# Redesigning an antibody Fv against a Providencia acetyltransferase

The target was a GCN5 family acetyltransferase from Providencia, possibly one domain of it: MKVRLAVISEAERLWFIRNQAIRVGCHESYAQEIIKAWTPDKMPDFYRENIIEHPFFVTVDDDDIPIATGSFDTKRNTFDTIFTLPEYFKSGSGSLIVNALKQEAKRRNVKQLMLKSALNAETFYHRHGFVSIGPVNHYSVLVGKDIPCIGMVLSL

The starting Fv (each chain numbered sequentially; H: marks heavy-chain residues, L: light-chain residues, and no prefix the target's): VH: QVQLKESGPGLVAPSQSLSITCTVSGFSLTGSFVHWVRQPPGKGLEWLGVILTVGNNGYNSALMSRVSISKDNSKSQVFLKMKSLQTDDTAMYYCARNTVSSGFSTSVIDYWGQGTSVTVSS VL: QAVVTQESALTTSPGETVTLTCRSSTGAVINPGLVNWVQEKPDHLFTGLIGGPNNRGPGVPARFSGSLIGDKAALTITGAQTEDEAIYFCALVSRDGWVFGGGTKLTVL

Co-folded model of the target and the binder:
């Protein structure tokens, strides 16, 4: 497994990874109607733009096929879209993404990073040195309402 | 109306364990963080830890081997347990909550319980 | 382990502007969004004042504001009132979680 920047032609694959990670990883922490609205099968047009707007990394398998994602919003200094395909949970593929994002932030002289963790993912981010700072809402245009999350910070 | 109330044993012998219950009303534990903080006599506040919405915890690293925080959402209760108490664990013990934030900042730790006194003595 | 340092005591008068500071032993306070301020009044009555950059708690008067001054977090009371006589704690986020300062006793004469 190795990490590289995503290419825009992979957008449908990355959308699939996102949806599988949410459907399988988040189902015990959020209501089913939220999960369904959050994971439409049709990829929205804005998703392609997000892949090229910011540093967007993928972990790939031996055949160069993406299995995990993560992006760095350089304007807000936040990590976004961190998802791992469920069959690769506990494989270290998500950790490779977080480490690549930390290195990218360090290259940019970023002193502090923020993220909004899904309720089920907080322990993963704690292992990467993030500290929980409080409950936060994440507005989802797909769901049309706020989704409860955990605000987290990392000092570099 | 938001309220938090601590209930504890009052007096504990050295080397024994402490259990304190925080009963909340006026808000849901499923959407809130609850902190435990103590104040030794004549001293400032010491953060003990926090329990999060899904039952994950953060702890003061100096105390984490002795402190455990849990909750029961259906009973609106948060529990603090400490083991191996010493006389310097004598303090007022408080539970307090965060509000929800929409940004990348802390919320206010707005409502605090009245506190419960714990004395560790032979 | 981080140590958070506050003035032990300050005295002001009604109508004056007073500023309390909060310093971390591990370095500059660079994000006011990671600061909390709490007021303690007699009989252990704790109330949250400020969270995040400048979000006031319920019923907290507009005269209370949070900011950074140099390398420190600051709580400013613009036009102090006699009822503002209290002990004020700051809390900062460190890698070891939340760290409270020792508290500042504010006297309003």
């Amino acid at each position: 497994m190795k990490v590289r920047l995503a290419v825009i032609s992979e957008a449908e694959r990355l959308w699939f990874i996102r949806n599988q990670a949410i459907r399988v990883g988040c189902h015990e922490s959020y209501a089913q109607e939220i999960i369904k609205a959050w994971t439409p099968d049709k990829m929205p047009d804005f998703y392609r733009e997000n892949i090229i707007e910011h540093p967007f990394f993928v972990t790939v398998d031996d055949d160069d096929i993406p299995i995990a994602t993560g992006s760095f919003d350089t304007k807000r200094n936040t990590f976004d879209t961190i998802f791992t395909l469920p069959e690769y949970f506990k494989s270290g593929s998500g950790s490779l993404i977080v480490n690549a994002l930390k290195q990218e932030a360090k290259r940019r002289n970023v002193k502090q990073l923020m993220l909004k963790s899904a309720l089920n993912a907080e322990t993963f981010y704690h292992r990467h040195g993030f500290v929980s700072i409080g409950p936060v809402n994440h507005y989802s245009v797909l769901v049309g309402k706020d989704i409860p999350c955990i605000g987290m910070v990392l000092s570099l | 109306q938001v309220q938090l109330k601590e209930s504890g044993p009052g007096l504990v012998a050295p080397s024994q364990s402490l259990s304190i219950t925080c009963t909340v009303s006026g808000f849901s534990l499923t959407g809130s963080f609850v902190h435990w903080v103590r104040q030794p006599p004549g001293k400032g506040l010491e953060w003990l830890g926090v329990i999060l919405t899904v039952g994950n915890n953060g702890y003061n690293s100096a105390l984490m081997s002795r402190v455990s925080i849990s909750k029961d959402n259906s009973k609106s209760q948060v529990f603090l347990k400490m083991k191996s108490l010493q006389t310097d664990d004598t303090a007022m013990y408080y539970c307090a909550r965060n509000t929800v934030s929409s940004g990348f900042s802390t919320s206010v730790i707005d409502y605090w319980g009245q506190g419960t006194s714990v004395t560790v003595s032979s | 382990q981080a140590v958070v340092t506050q003035e032990s005591a300050l005295t002001t008068s009604p109508g004056e502007t007073v500023t309390l500071t909060c310093r971390s032993s591990t370095g500059a306070v660079i994000n006011p969004g990671l600061v909390n301020w709490v007021q303690e009044k007699p009989d252990h009555l704790f109330t949250g004042l400020i969270g995040g950059p400048n979000n006031r708690g319920p019923g907290v008067p507009a005269r209370f504001s949070g900011s950074l001054i140099g390398d420190k977090a600051a709580l400013t009371i613009t036009g102090a009132q006699t009822e503002d006589e209290a002990i004020y704690f700051c809390a900062l986020v460190s890698r070891d979680g939340w760290v409270f300062g020792g508290g500042t006793k504010l006297t309003v004469l």

All structures and outcomes here came from computation, so the comparisons reflect predictions rather than measured affinities.

## Mutant 1

With H:L52R and H:G103S, predicted binding was weaker than in the parent, meaning the best design so far. H:Leu52 in CDR-H2 had rested against Glu122 and Ser132, while H:Gly103 in CDR-H3 had grazed Lys116 and Val136. Arginine might have paired with the glutamate, but the mutant could not be placed reliably on the target, leaving the cause unclear. The starting design remained the parent.

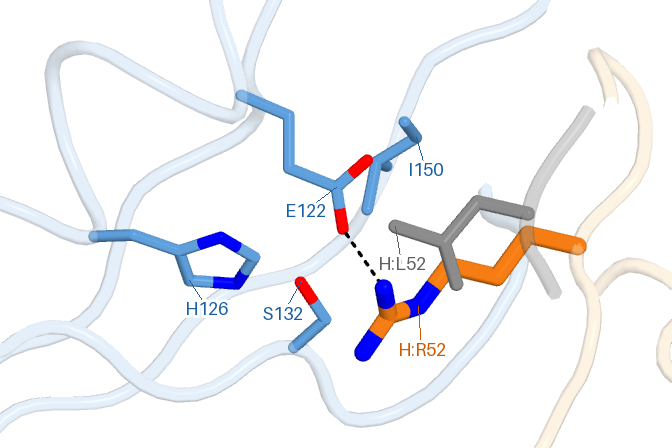
H:L52R near Glu122 and Ser132, with the old side chain in gray, the new one in orange and target residues in blue. Only one of the repeated predictions is pictured each time, with dashes for its possible hydrogen bonds; the text counts only contacts that most of the models share.

## Mutant 2

H:F33P with H:N56R gave a poorer predicted binder, which was set aside. H:Phe33 in CDR-H1 had covered Gly134, Pro135 and Ile150 on the target's strands, and H:Asn56 in CDR-H2 had hydrogen-bonded to Glu122 and Thr123. No dependable complex emerged. Losing either the aromatic ring or the short amide could have been responsible.

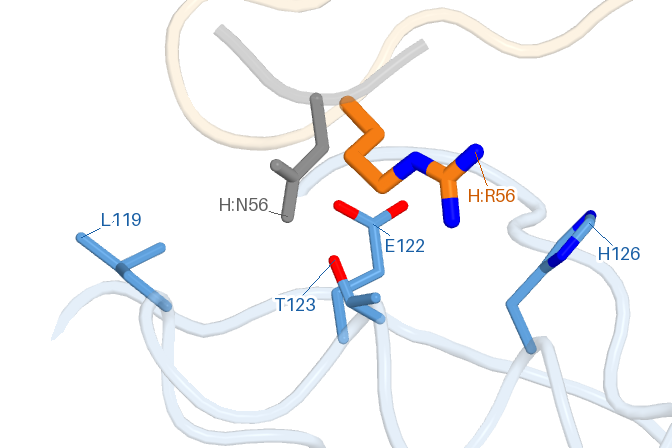
H:N56R beside Glu122 and Thr123.

## Mutant 3

The mutant carrying L:L34V and L:R95I was expected to be a weaker binder and was dropped. L:Leu34 in CDR-L1 had lain against Ile133 and Val153, whereas L:Arg95 in CDR-L3 had only brushed Val131. The shorter valine may have fallen short of this hydrophobic patch, though the modelled binding mode was too uncertain to tell.

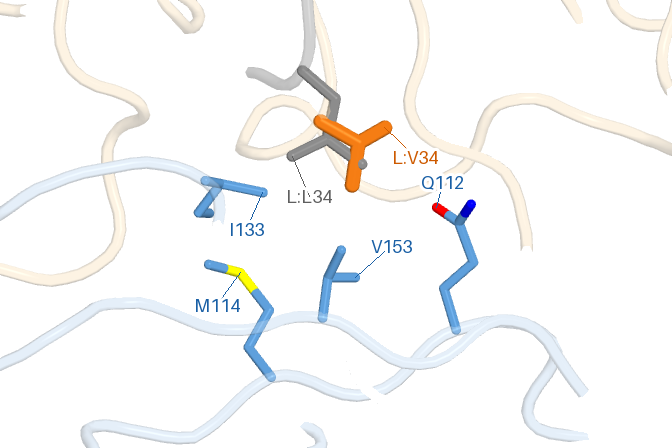
L:L34V with Ile133 and Val153.

## Mutant 4

H:L52W and L:V93I made predicted binding much stronger, and this mutant became the parent. H:Trp52 left leucine's partners, Glu122 and Ser132, for Gly134, Pro135 and Ile150, while H:Phe33 lost touch with Gly134. In CDR-L3, L:Ile93 kept valine's contacts with Val131 and Ile133. Both larger side chains plausibly buried more nonpolar surface, but their contributions could not be separated.

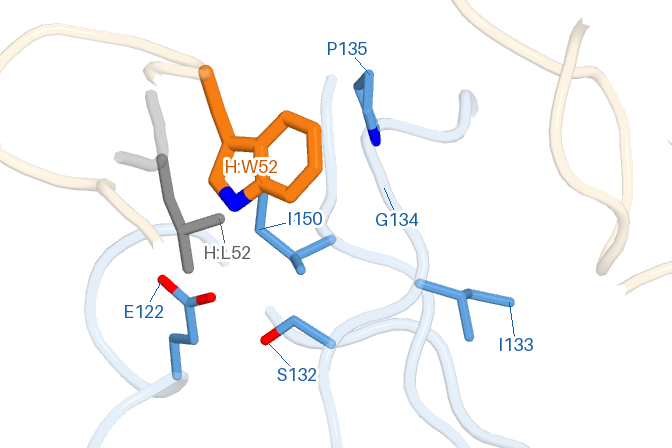
H:L52W among Glu122, Ser132, Gly134, Pro135 and Ile150.

## Mutant 5

Combining H:W52Q with H:V100Y produced a better predicted binder, the next parent. H:Gln52 gave up tryptophan's nonpolar contacts and hydrogen-bonded to Glu122 on a target helix. In CDR-H3, H:Tyr100 retained valine's contacts with Pro135, Val136 and Asn137 and also reached Pro148. H:Phe33 regained Gly134, and H:Asn98 met Pro135.

An amide is a good donor to a carboxylate, and aromatic rings often sit well against prolines, so either substitution could have helped.

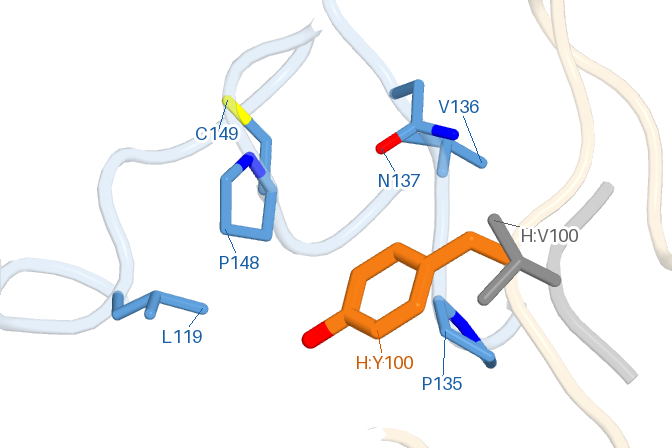
H:V100Y with Pro135, Val136, Asn137 and Pro148.

## Mutant 6

Predicted binding weakened with H:F33G and H:T106S, and neither was kept. H:Gly33 lost phenylalanine's hold on Gly134 and Pro135, and H:Ser106 in CDR-H3 lost threonine's contact with Ile133. H:Gln52 and H:Val54 now met Pro135, while H:Asn98 left it. The H:Gln52 hydrogen bond to Glu122 disappeared, and that of H:Asn56 gave way to one involving backbone. Removing the ring may have left a gap that CDR-H2 filled at the expense of its polar contacts.

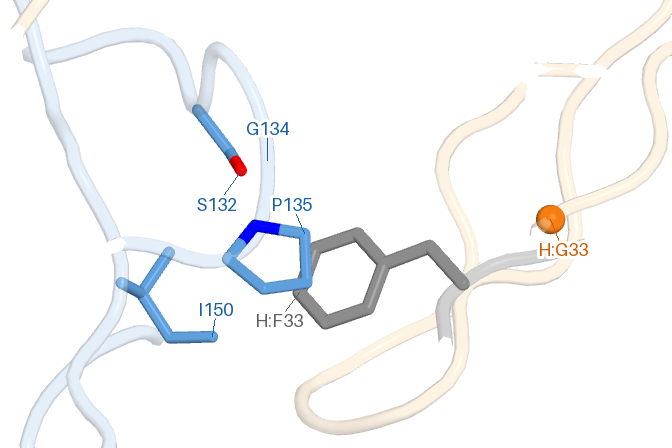
H:F33G next to Gly134 and Pro135.

## Mutant 7

H:T99Y together with H:T106V yielded a much poorer predicted binder, so the parent stood. Within CDR-H3, H:Thr99 had only skimmed Pro135, and H:Thr106 had leaned on Ile133. The mutant's position on the target was unresolved, and these modest contacts did not explain so large a loss. The threonines may have helped shape the loop.

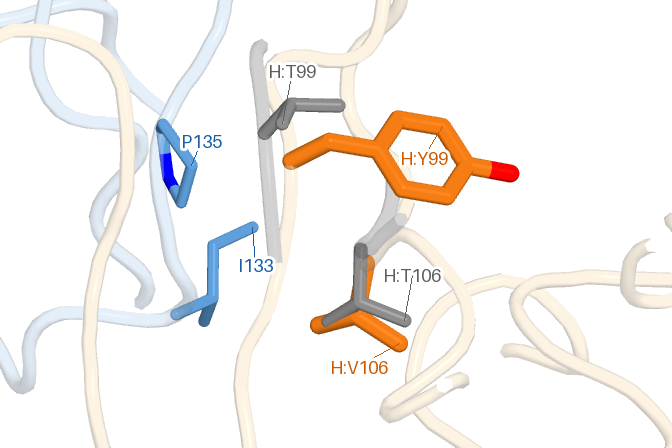
H:T99Y and H:T106V near Ile133 and Pro135.

## Mutant 8

After H:F33Y and H:Y100F, the Fv was expected to be a much weaker binder, and both were discarded. H:Tyr33 still touched Gly134 and Pro135, and H:Phe100 still touched Pro135, Val136, Asn137 and Pro148. The unchanged contacts offered no explanation. Chemically, one ring gained a hydroxyl and the other lost one, and either difference might have mattered.

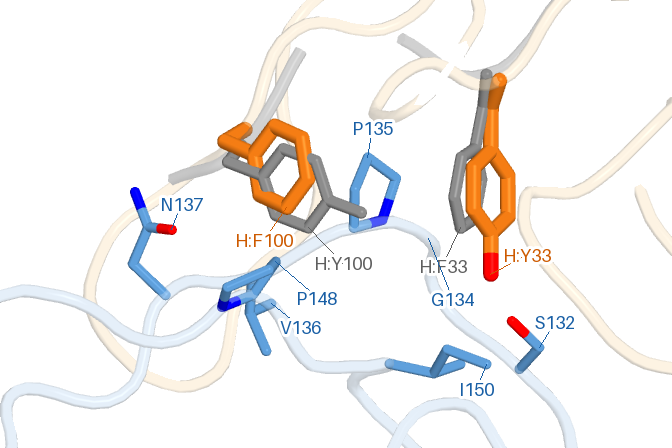
H:F33Y and H:Y100F with Gly134, Pro135, Val136, Asn137 and Pro148.

## Mutant 9

Predicted binding was stronger with H:F33W and H:S101G, and both were carried forward. H:Trp33 covered Gly134 and Pro135 and extended to Ile150. H:Gly101 in CDR-H3 preserved serine's hydrogen bonds to Pro135 and Asn137, which ran from backbone to backbone and needed no side chain. L:Trp98 in CDR-L3 also came against Ile133. The broader indole may have covered the strand surface better, or glycine may have let the loop settle more easily.

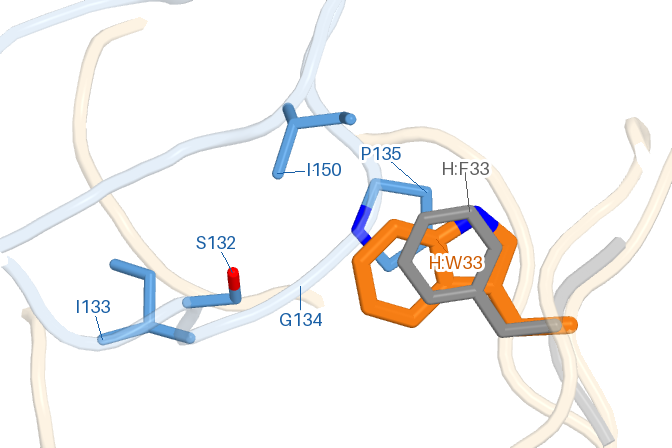
H:F33W with Gly134, Pro135 and Ile150.

## Mutant 10

H:Y100N paired with H:F104R gave a poorer predicted binder and was not retained. H:Asn100 stayed against Pro135 and Val136 and hydrogen-bonded to Asn137, but no longer reached Pro148. H:Phe104 in CDR-H3 had nestled against Thr78, Met114, Leu115 and Lys116, whereas H:Arg104 merely grazed Asn137. A positive charge probably suited that partly hydrophobic, lysine-bearing patch poorly.

H:Trp33 gained Ile133, but H:Gly101 lost its backbone bond to Asn137, and H:Gln52 lost a contact it had made with Ile150 in the parent.

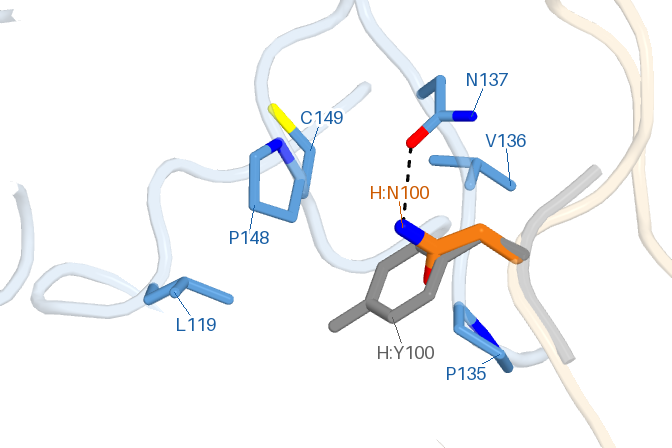
H:Y100N alongside Pro135, Val136, Asn137 and Pro148.

## Mutant 11

With H:W33H and H:T106F, predicted binding fell sharply, leaving the parent unchanged. H:Trp33 had spanned Gly134, Pro135 and Ile150, while H:Thr106 had been only marginally in contact with Ile133. No trustworthy arrangement of the complex was found. The smaller, more polar histidine may have covered the patch poorly, or phenylalanine may have crowded CDR-H3.

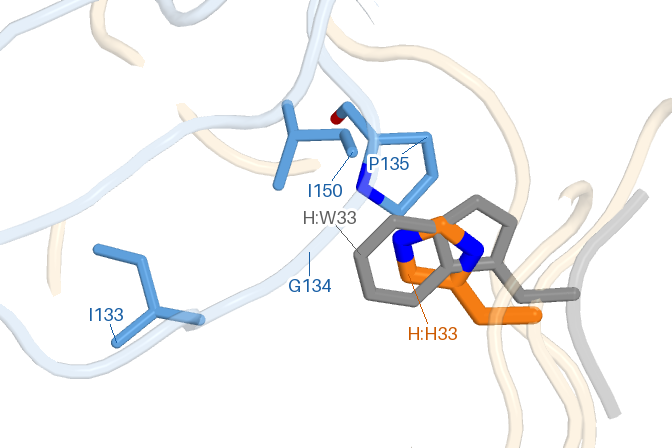
H:W33H near Gly134, Pro135 and Ile150.

## Mutant 12

H:Q52L and H:Y100V, both returns to starting residues, made a far poorer predicted binder that was rejected. Leucine could not supply the side-chain hydrogen bond of H:Gln52 to Glu122, and valine had earlier fallen short of Pro148. Although the mutant's placement was uncertain, the result supported keeping glutamine and tyrosine as a pair.

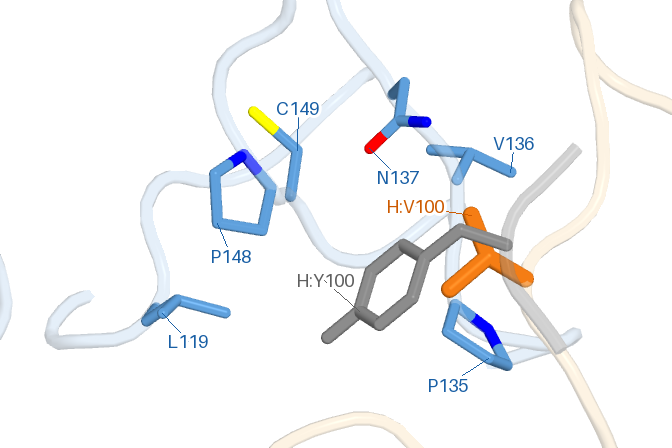
H:Y100V with Pro135, Val136, Asn137 and Pro148.

## Mutant 13

The Fv bearing H:Q52R and L:N31L was expected to be a much weaker binder and went no further. H:Arg52 formed a salt bridge with Glu122, replacing glutamine's hydrogen bond and its contact with Ile150. In CDR-L1, L:Leu31 pressed against Gln112 and Met114, which asparagine had only brushed.

These local gains came with losses: H:Asn56 no longer bonded to Glu122, L:Leu34 left Met114, and L:Ile93 left Val131. The new side chains may have displaced useful neighbours. As in mutant 1, offering arginine to Glu122 brought no predicted improvement.

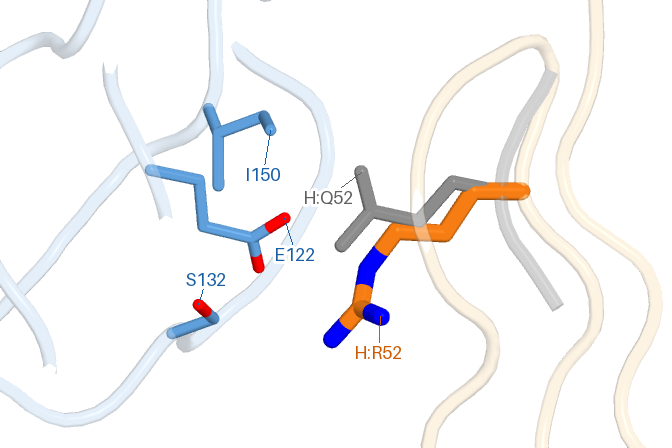
H:Q52R with Glu122, Ser132 and Ile150.

## Mutant 14

H:Y100T and L:L34S left predicted binding much weaker, and the parent was kept. H:Thr100 held Pro135, Val136 and Asn137 but missed Pro148. L:Ser34 had no lasting contact where leucine had met Met114, Ile133 and Val153, and H:Gln52 lost Ile150. H:Thr106 settled against Ile133 and L:Asn31 against Gln112 and Met114, apparently too little to offset trading large side chains for small polar ones.

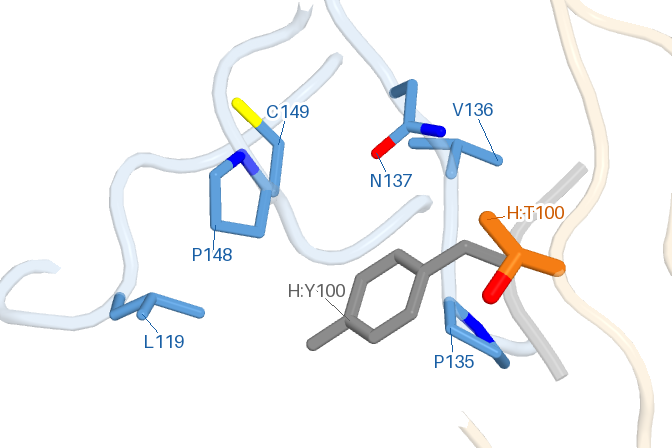
H:Y100T beside Pro135, Val136, Asn137 and Pro148.

## Mutant 15

A much poorer predicted binder resulted from H:W33Y with L:W98V, and neither substitution was adopted. The tryptophans had covered adjoining surfaces, H:Trp33 over Gly134, Pro135 and Ile150 and L:Trp98 against Ile133. The mutant had no well-defined binding mode. Shrinking both side chains plausibly removed too much nonpolar coverage from this strand.

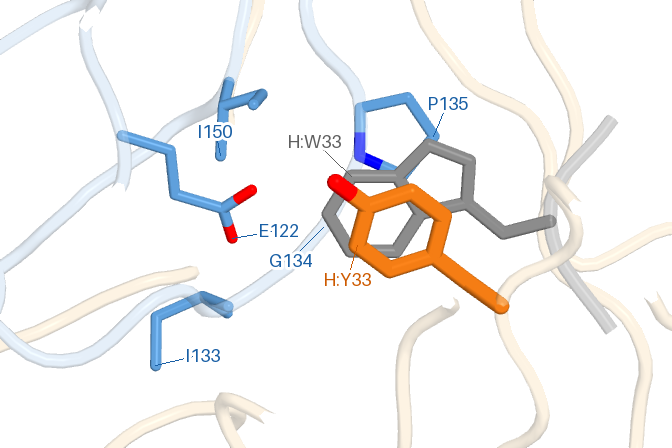
H:W33Y near Gly134, Pro135 and Ile150.

## Mutant 16

Predicted binding was far weaker with H:N56L and H:Y100W, so both were abandoned. H:Leu56 lay at the fringe of Glu122 and Thr123, unable to make asparagine's hydrogen bond to Glu122. H:Trp100 kept Pro135, Val136 and Pro148 but exchanged Asn137 for Cys149, and H:Gln52 lost Ile150. The missing bond, a poorer fit of the larger ring, or both could have accounted for the decline.

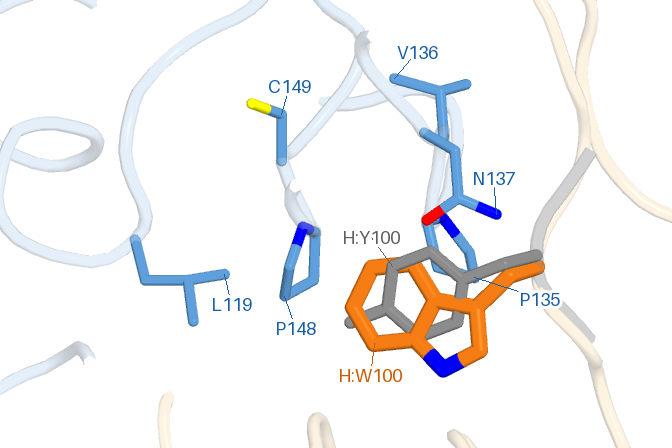
H:Y100W with Pro135, Val136, Asn137, Pro148 and Cys149.

## Mutant 17

H:Y100R with L:I93V was expected to be a much weaker binder and did not replace the parent. H:Tyr100 had stretched from Pro135 to Pro148, and L:Ile93 had rested on Val131 and Ile133. The modelled complex was too doubtful to interpret. A flexible, charged arginine may have suited the prolines poorly, though valine's smaller size could also have contributed.

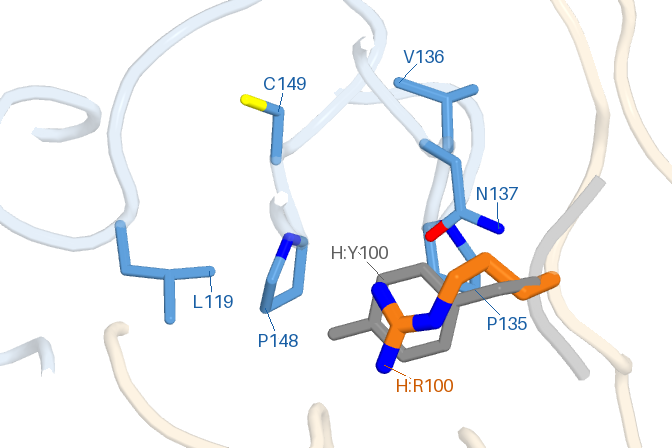
H:Y100R near Pro135, Val136, Asn137 and Pro148.

## The resulting design

Mutant 9 was the best overall. It differed from the start by H:F33W, H:L52Q, H:V100Y, H:S101G and L:V93I, had a confidently modelled interface, and was expected to be a much stronger binder.

Its sequence was: VH: QVQLKESGPGLVAPSQSLSITCTVSGFSLTGSWVHWVRQPPGKGLEWLGVIQTVGNNGYNSALMSRVSISKDNSKSQVFLKMKSLQTDDTAMYYCARNTYGSGFSTSVIDYWGQGTSVTVSS VL: QAVVTQESALTTSPGETVTLTCRSSTGAVINPGLVNWVQEKPDHLFTGLIGGPNNRGPGVPARFSGSLIGDKAALTITGAQTEDEAIYFCALISRDGWVFGGGTKLTVL

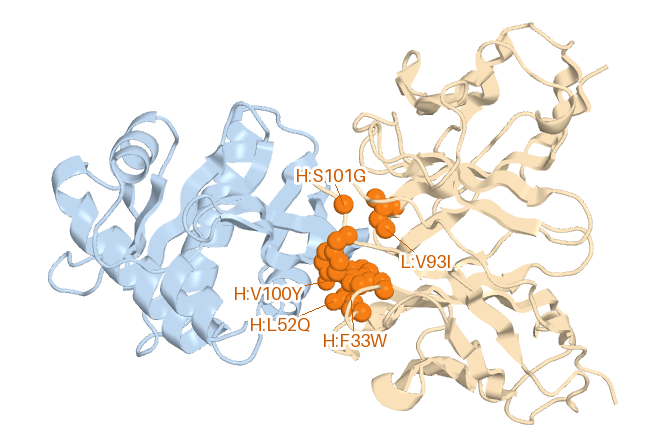
The whole final complex, with the target in pale blue, the binder in pale orange and side chains that differ from the start as orange spheres.

## What the predictions favored

Substitutions always came in pairs, so preferences at single positions remained inferences.

The predictions favored broad aromatic and hydrophobic coverage of the target's strands. H:Trp33 covered Gly134, Pro135 and Ile150, H:Tyr100 reached from Pro135 to Pro148, and H:Phe104 lay against Thr78 and Met114 to Lys116. L:Leu34, L:Ile93 and L:Trp98 gathered around Ile133, with leucine also meeting Met114 and Val153 and isoleucine meeting Val131.

The favored polar contacts came from neutral amides and the backbone. H:Gln52 and H:Asn56 hydrogen-bonded to Glu122, H:Gly101 paired with the main chain of Pro135 and Asn137, and H:Gly103 made a backbone hydrogen bond with Lys116.

The predictions argued against shrinking H:Trp33, L:Leu34 or L:Trp98, and against arginine at H:52, H:56, H:100 or H:104. Every mutant that replaced H:Tyr100, even with another aromatic, was a poorer predicted binder, as was every mutant that replaced H:Thr106. Overall they favored large nonpolar side chains on the strands, amides at Glu122, and an intact backbone pairing along CDR-H3.